User: The target is the thioredoxin-like protein YdbP from Sporolactobacillus, possibly just one domain of it: MKAIETAEEFKEVTGQPKTVIIKFETTWCPDCKRLNTYVDDIVKDFSFEWFSADRDKFPDLSEKYQVLGIPSLLAFRNGEKTAHLRADDKSPDEIREYLKTIEA

The starting design is a 73-residue minibinder: SEREFEEFVRRIAPYAIEKLEKAGIYGRREIEEWLDRNFREVLEEEGVEERDIEEVIERIAEILEEILRRRRQ

Predicted complex (target, then binder):
Amino acid sequence: MKAIETAEEFKEVTGQPKTVIIKFETTWCPDCKRLNTYVDDIVKDFSFEWFSADRDKFPDLSEKYQVLGIPSLLAFRNGEKTAHLRADDKSPDEIREYLKTIEA
Amino acid sequence: SEREFEEFVRRIAPYAIEKLEKAGIYGRREIEEWLDRNFREVLEEEGVEERDIEEVIERIAEILEEILRRRRQ
């Protein structure tokens, strides 16, 4: 999963006319580490483009999109947030159900 | 270093406080056990030597305990 390195890159990838999933996380977060042990299997099952964003590196983005918990999975299309899941307390099945609602 | 320690604690404290409050964990020993369970690996990745892990956990727990105490007032 490619990590967003600049705010310009974030704007570019989320501005596409297709749905992009942004995983907001940090390097130290235990819930983020747990998600990362299985997230690749989930990514394989969907056609979305995925990126990660470090909440500590991008505090302005985290504030703008109200990323209150980590990890969080946000969907974007045409520059707008279209879906939001706080994932720190979600099972793999709950995450898959969230993504299915977006994909439909 | 002391600066790196303070920066690390500042980064993790909001996350840790939320989790501790939800779990009803307020006592020093319980906070230390929670930190050992959830943050030992992270501390190792940050470069904390194995022989120092327990002391670092105790220092973090003291700070978190004080924050929790203040929030209940």

Where does it sit?

Reply: The site includes the target's loop residues W28, C29, I70 and D88, helical P30, D31 and K33, and R86 on a strand. The binder's first helix faces it with I12, Y15, E18, K19 and K22, and its second with F39, V42 and E45. Every structure and binding effect discussed here is computed, not measured.

User: The binder's R11 grazes the target's W28 and D56, and its F39 rests on target W28 and P30. Is binding impaired by R11K with F39Y?

Reply: Yes, it is predicted to be impaired. K11 packs against the target's W28 and D56, but Y39 keeps only target P30. Losing the contact between aromatic rings may be the cost, though neither change is isolated.

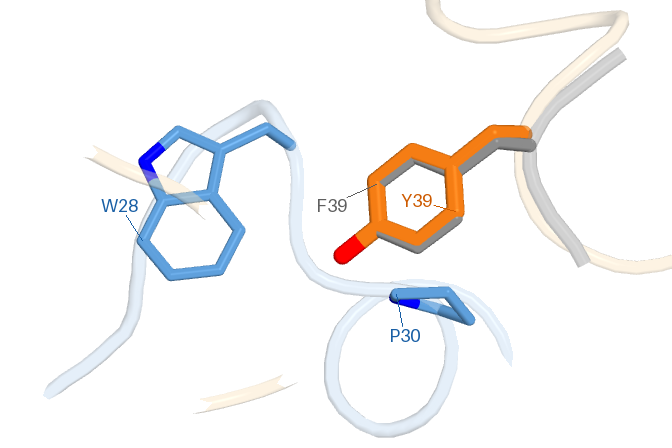
F39Y beside target W28 and P30, with the old side chain gray, the new one orange and target residues blue. Here and below, any dashes link polar atoms that lie close in one sampled model; a bond that most other predictions lack is treated as absent in the text.

User: The binder's Y15 lies against the target's W28, C29, P30 and I70 and hydrogen-bonds to its D31. Would Y15H tighten or loosen the grip?

Reply: Loosen it greatly, by prediction. No reliable pose emerges, but histidine is probably too short to span that patch and reach the aspartate.

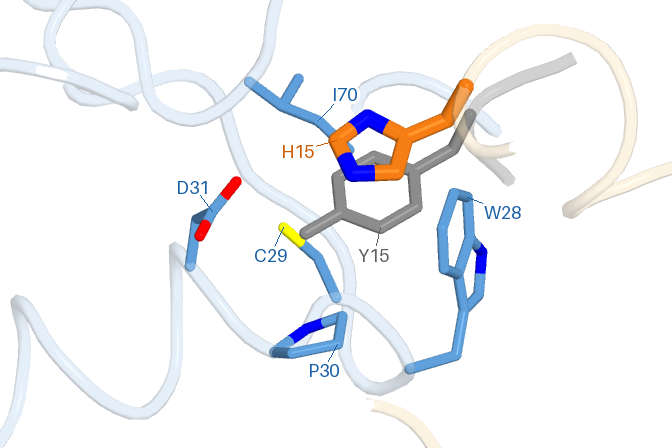
Y15H among target W28, C29, P30, D31 and I70.

User: The binder's K19 forms salt bridges with target D31 and D88, and its E45 with target K33. What do K19Y and E45Y do to affinity?

Reply: They lower predicted affinity sharply, leaving the placement uncertain. Neutral tyrosines cannot replace those charge pairs, which plausibly explains it.

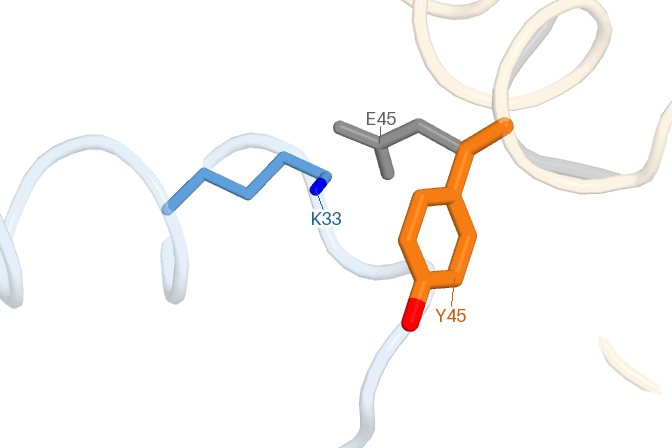
E45Y near target K33, laid onto the earlier design's pose.

User: The binder's F8 brushes target W28, and its K22 sits near the similarly charged target R86. Do F8L and K22L compromise binding relative to the best design so far?

Reply: Yes, severely, in the prediction. Removing a repulsion ought to help, and without a dependable pose, contacts cannot explain the loss.

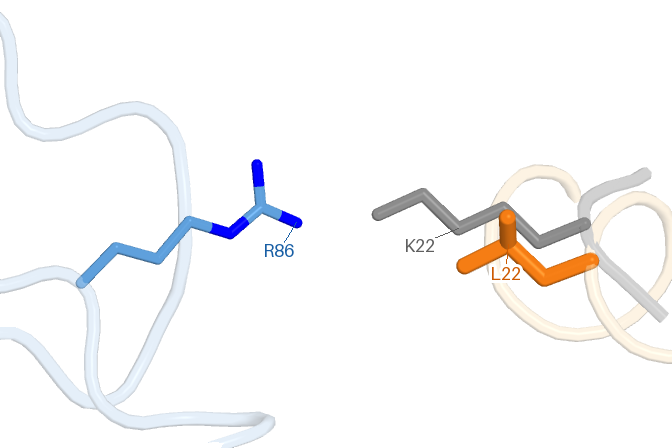
K22L beside target R86.

User: The binder's E18 pairs with target R86, and its K19 with target D31 and D88. Would E18R with K19Q bind any differently?

Reply: Yes, it is expected to bind far more weakly. The pose is unresolved, but reversing one charge and erasing its neighbor likely spoils the electrostatic match.

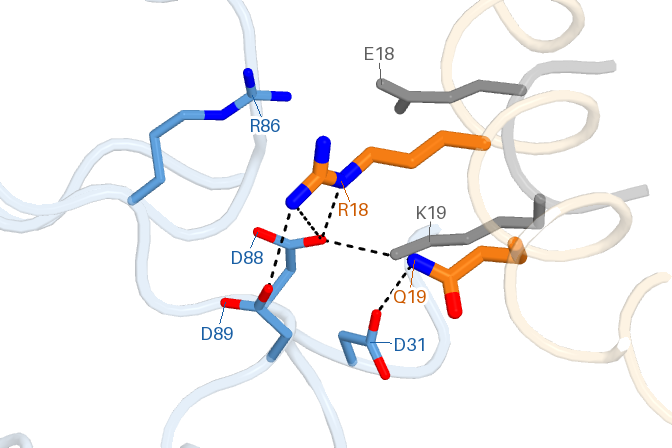
K19Q and E18R with target D31, R86, D88 and D89.

User: Is binding impaired by E18W with V42M? They replace that same glutamate and a valine touching the target's W28 and K33.

Reply: Yes, modelled binding is badly impaired, with no settled pose. The lost salt bridge, the added bulk or both could be responsible.

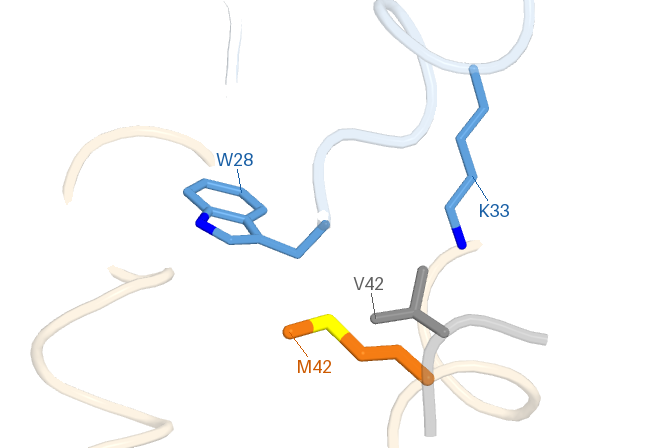
V42M beside target W28 and K33.

User: E30, in the binder's second helix, makes no lasting target contact. Would E30G tighten or loosen the grip?

Reply: Neither, likely: predicted binding is about the same. Glycine makes no steady contact either, so the position seems peripheral. The starting design remains the best design so far.

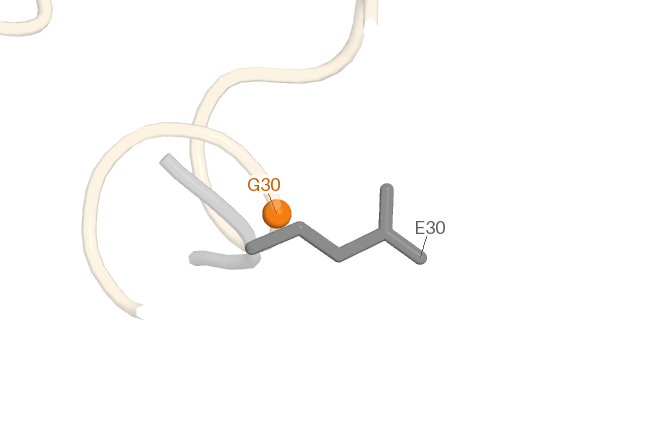
E30G, with no target residue close enough to draw.

User: What do K19S and F39H do to affinity? The lysine bridges target D31 and D88, and the phenylalanine covers target W28 and P30.

Reply: Computed affinity falls steeply, and the candidate has no trustworthy pose. Serine lacks the reach and charge, and histidine is more polar, so both patches may suffer.

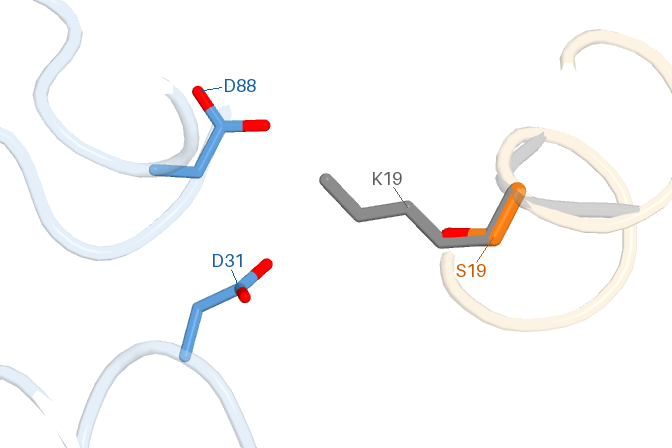
K19S near target D31 and D88, laid onto the earlier design's pose.

User: The binder's F39 and V42 both touch target W28, along with target P30 and K33 respectively. Do F39K and V42A compromise binding?

Reply: Yes, the predicted loss is large. No clear arrangement emerges; presumably a charged lysine and a small alanine cover the tryptophan and proline poorly.

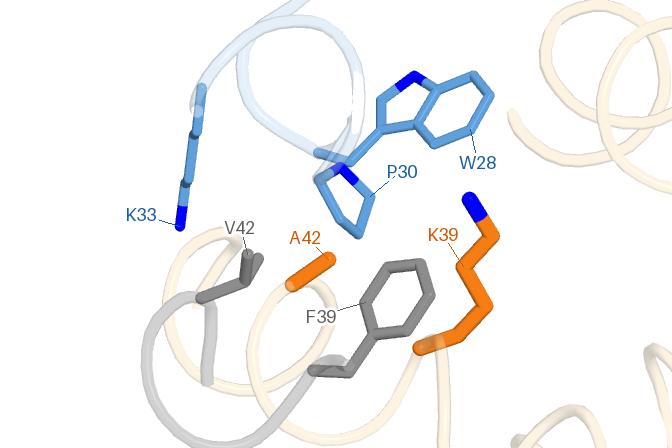
F39K and V42A with target W28, P30 and K33.

User: Would R11E, replacing the arginine that skims target W28 and D56, leave the binder binding any differently?

Reply: Yes, more weakly, as modelled. E11 puts a negative charge near target D56, and binder E18 now sits near target D88, so repulsion is a likely cause. Binder V42 also loses contact with target K33.

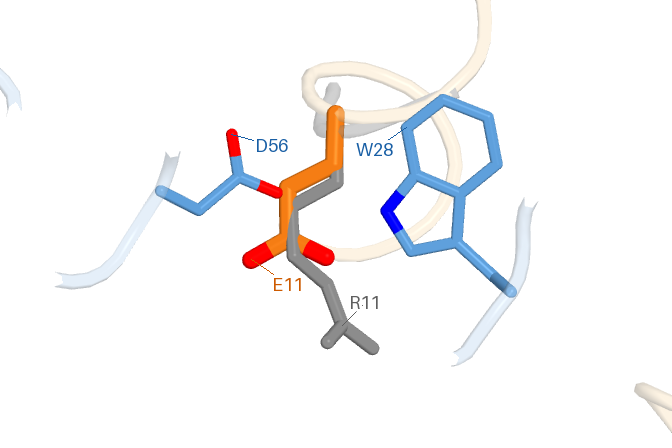
R11E beside target W28 and D56.

User: The binder's I12 leans on target W28, and its K19 pairs with target D31 and D88. Is binding impaired by I12K with K19L?

Reply: Yes, heavily, according to the prediction, and the pose is uncertain. Putting charge at a hydrophobic contact and a hydrocarbon at a charged one probably mismatches both.

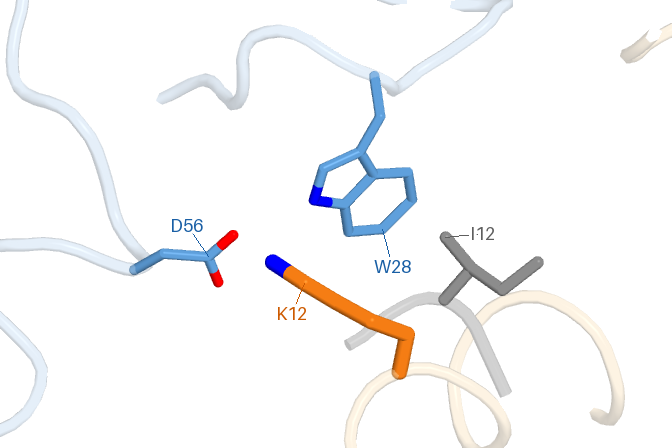
I12K near target W28 and D56, laid onto the earlier design's pose.

User: Would I12H alone, at that contact with target W28, tighten or loosen the grip?

Reply: Loosen it considerably, the prediction says. There is no firm pose to inspect, but this single change suggests the tryptophan needs a nonpolar neighbor here.

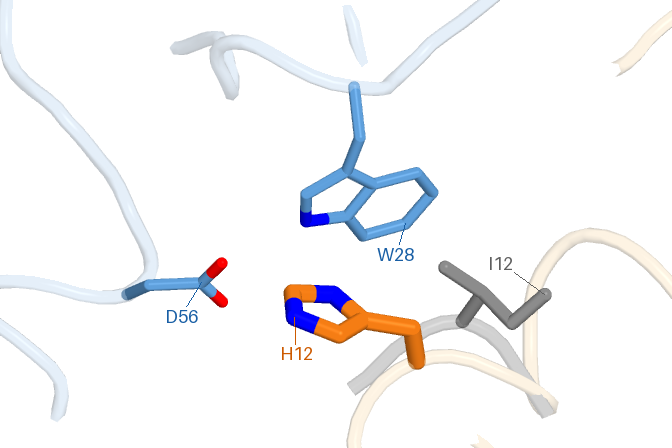
I12H near target W28 and D56, laid onto the earlier design's pose.

User: What does E18D, which shortens the acid paired with target R86, do to affinity?

Reply: It lowers predicted affinity. D18 keeps the salt bridge but lies near target D88, and binder V42 loses target K33. The shorter side chain may hold the pair only through a less favorable fit.

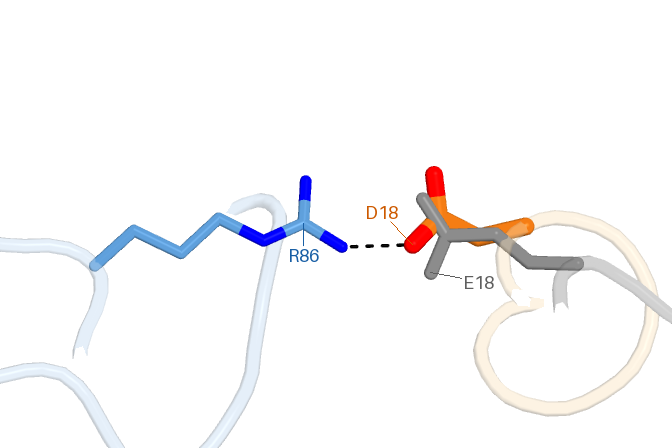
E18D beside target R86.

User: The binder's K22 lies near target R86, and its V42 against target W28 and K33. Do K22Q and V42M compromise binding?

Reply: Yes, expected binding is much weaker, with no convincing pose. Methionine might crowd the tryptophan, but both candidates that replace K22 also fare badly, so the cause stays open.

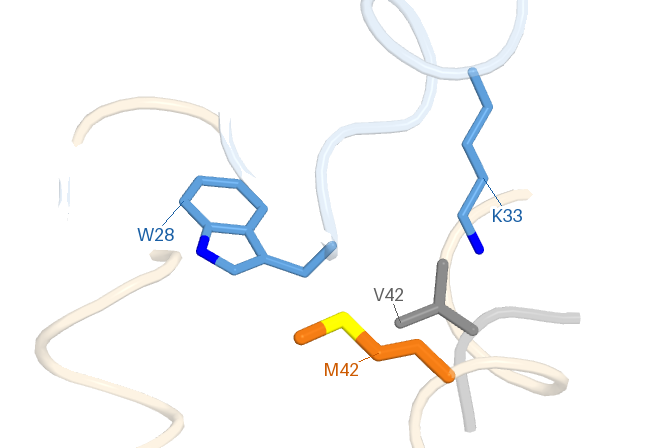
V42M with target W28 and K33.

User: The binder's E6 has no steady target contact, while its E18 pairs with target R86. Would E6R with E18R bind any differently?

Reply: Yes, more weakly, by prediction. R6 stays out of contact. R18 bridges to target D88 but presses against the positive target R86; binder K22 gains a bridge to target D89, and binder Y15 loses target I70. Repulsion and lost packing may outweigh the new pairs.

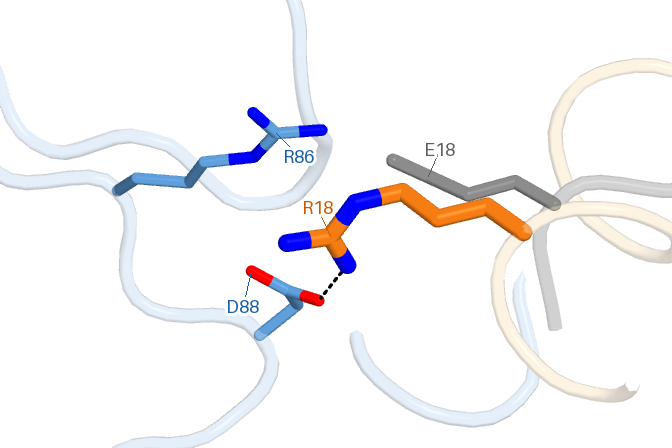
E18R with target R86 and D88.

User: Is binding impaired by K19Y with F39W? They replace the lysine bridging target D31 and D88 and the ring on target W28 and P30.

Reply: Yes, computed binding is greatly impaired, and the binder cannot be placed reliably. Every candidate lacking K19 fares very poorly, suggesting its bridges matter, though it is never changed alone.

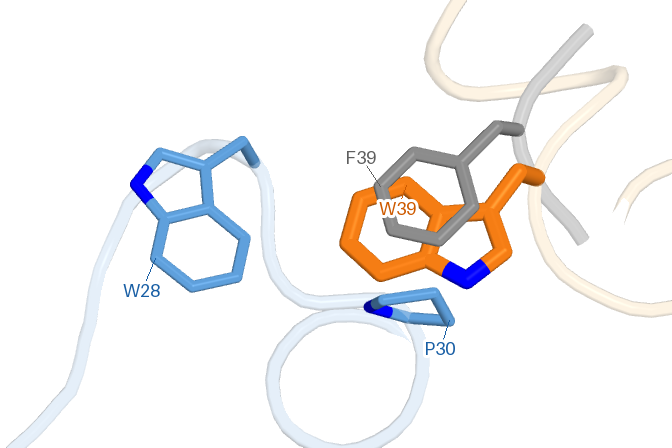
F39W beside target W28 and P30.

User: E4, in the binder's first helix, has no stable target contact, and its R11 only grazes target W28 and D56. Would E4A with R11K tighten or loosen the grip?

Reply: Tighten it, in the prediction. K11 packs against target W28, while A4 makes no steady contact. Lysine's hydrocarbon stem may suit the ring, and alanine may support the helix, but neither earns the credit alone. Both carry forward in the new best design so far.

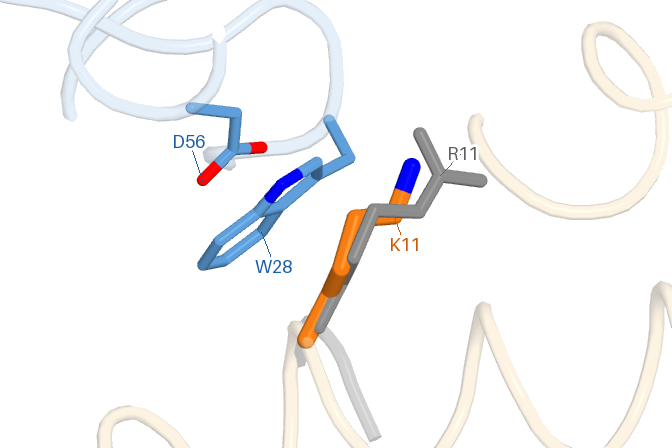
R11K beside target W28 and D56.

User: On that design, what does V42S do to affinity? The valine touches target W28 and K33.

Reply: It raises predicted affinity. S42 still contacts target W28 and now hydrogen-bonds to its backbone, while binder E41 gains packing and a salt bridge with target K33. The small hydroxyl-bearing side chain probably satisfies the backbone and leaves room for that pair. V42S is kept too.

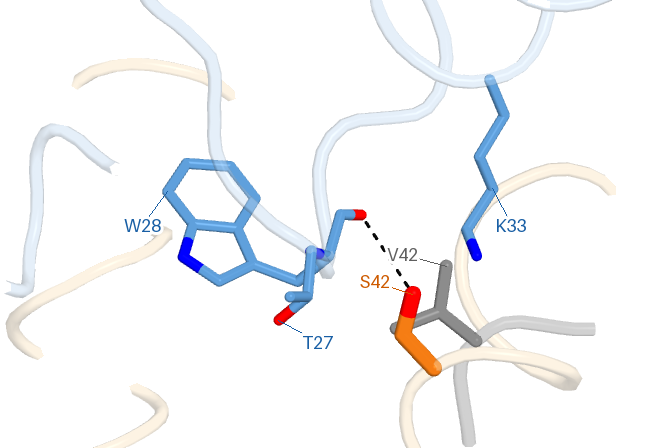
V42S among target T27, W28 and K33.

User: The binder's K11 now only brushes target W28 and D56, and its F39 rests on target W28 and P30. Do K11R and F39Y compromise binding relative to the best design so far?

Reply: Yes, drastically, as modelled, and no credible pose remains, so neither is kept. F39Y accompanies a loss with either lysine or arginine at binder position 11, hinting that its hydroxyl fits this nonpolar patch poorly.

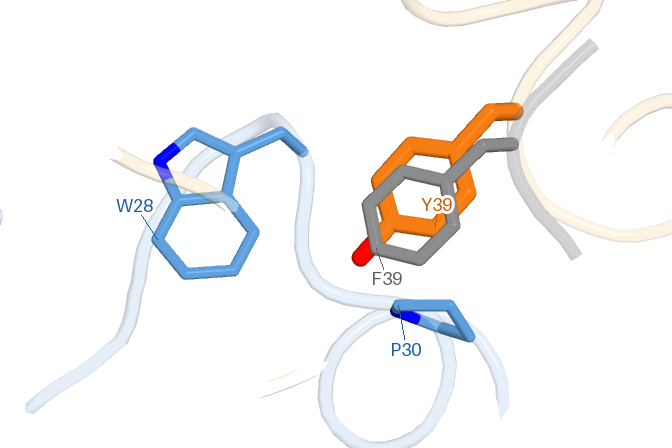
F39Y with target W28 and P30.

User: Which design comes out best overall?

Reply: The one carrying E4A, R11K and V42S, which has a confidently modelled interface and is predicted to bind far better than the start: SERAFEEFVRKIAPYAIEKLEKAGIYGRREIEEWLDRNFRESLEEEGVEERDIEEVIERIAEILEEILRRRRQ

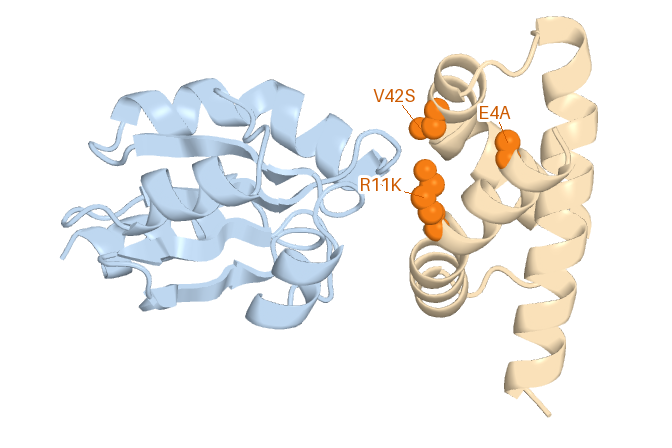
The whole final complex, with the target pale blue, the binder pale orange and side chains that differ from the start as orange spheres.

User: What does this target want from a binder?

Reply: The predictions favor nonpolar cover for the target's W28 and P30, supplied by the binder's aliphatic I12 and aromatic Y15 and F39, with Y15 also hydrogen-bonding to target D31. Single changes support I12 and Y15; the case for F39 rests on paired ones.

Around that core, they favor long, complementary charged side chains: binder E18 for target R86, binder K19 for target D31 and D88, and binder E41 and E45 for target K33. They also prefer a small, hydrogen-bonding serine at binder position 42, and A4 together with K11.

On the binder, they disfavor histidine at 12 or 15, an acid at 11 and a shorter acid at 18. Less certainly, they argue against replacing K19, K22 or F39, or adding bulk at 42.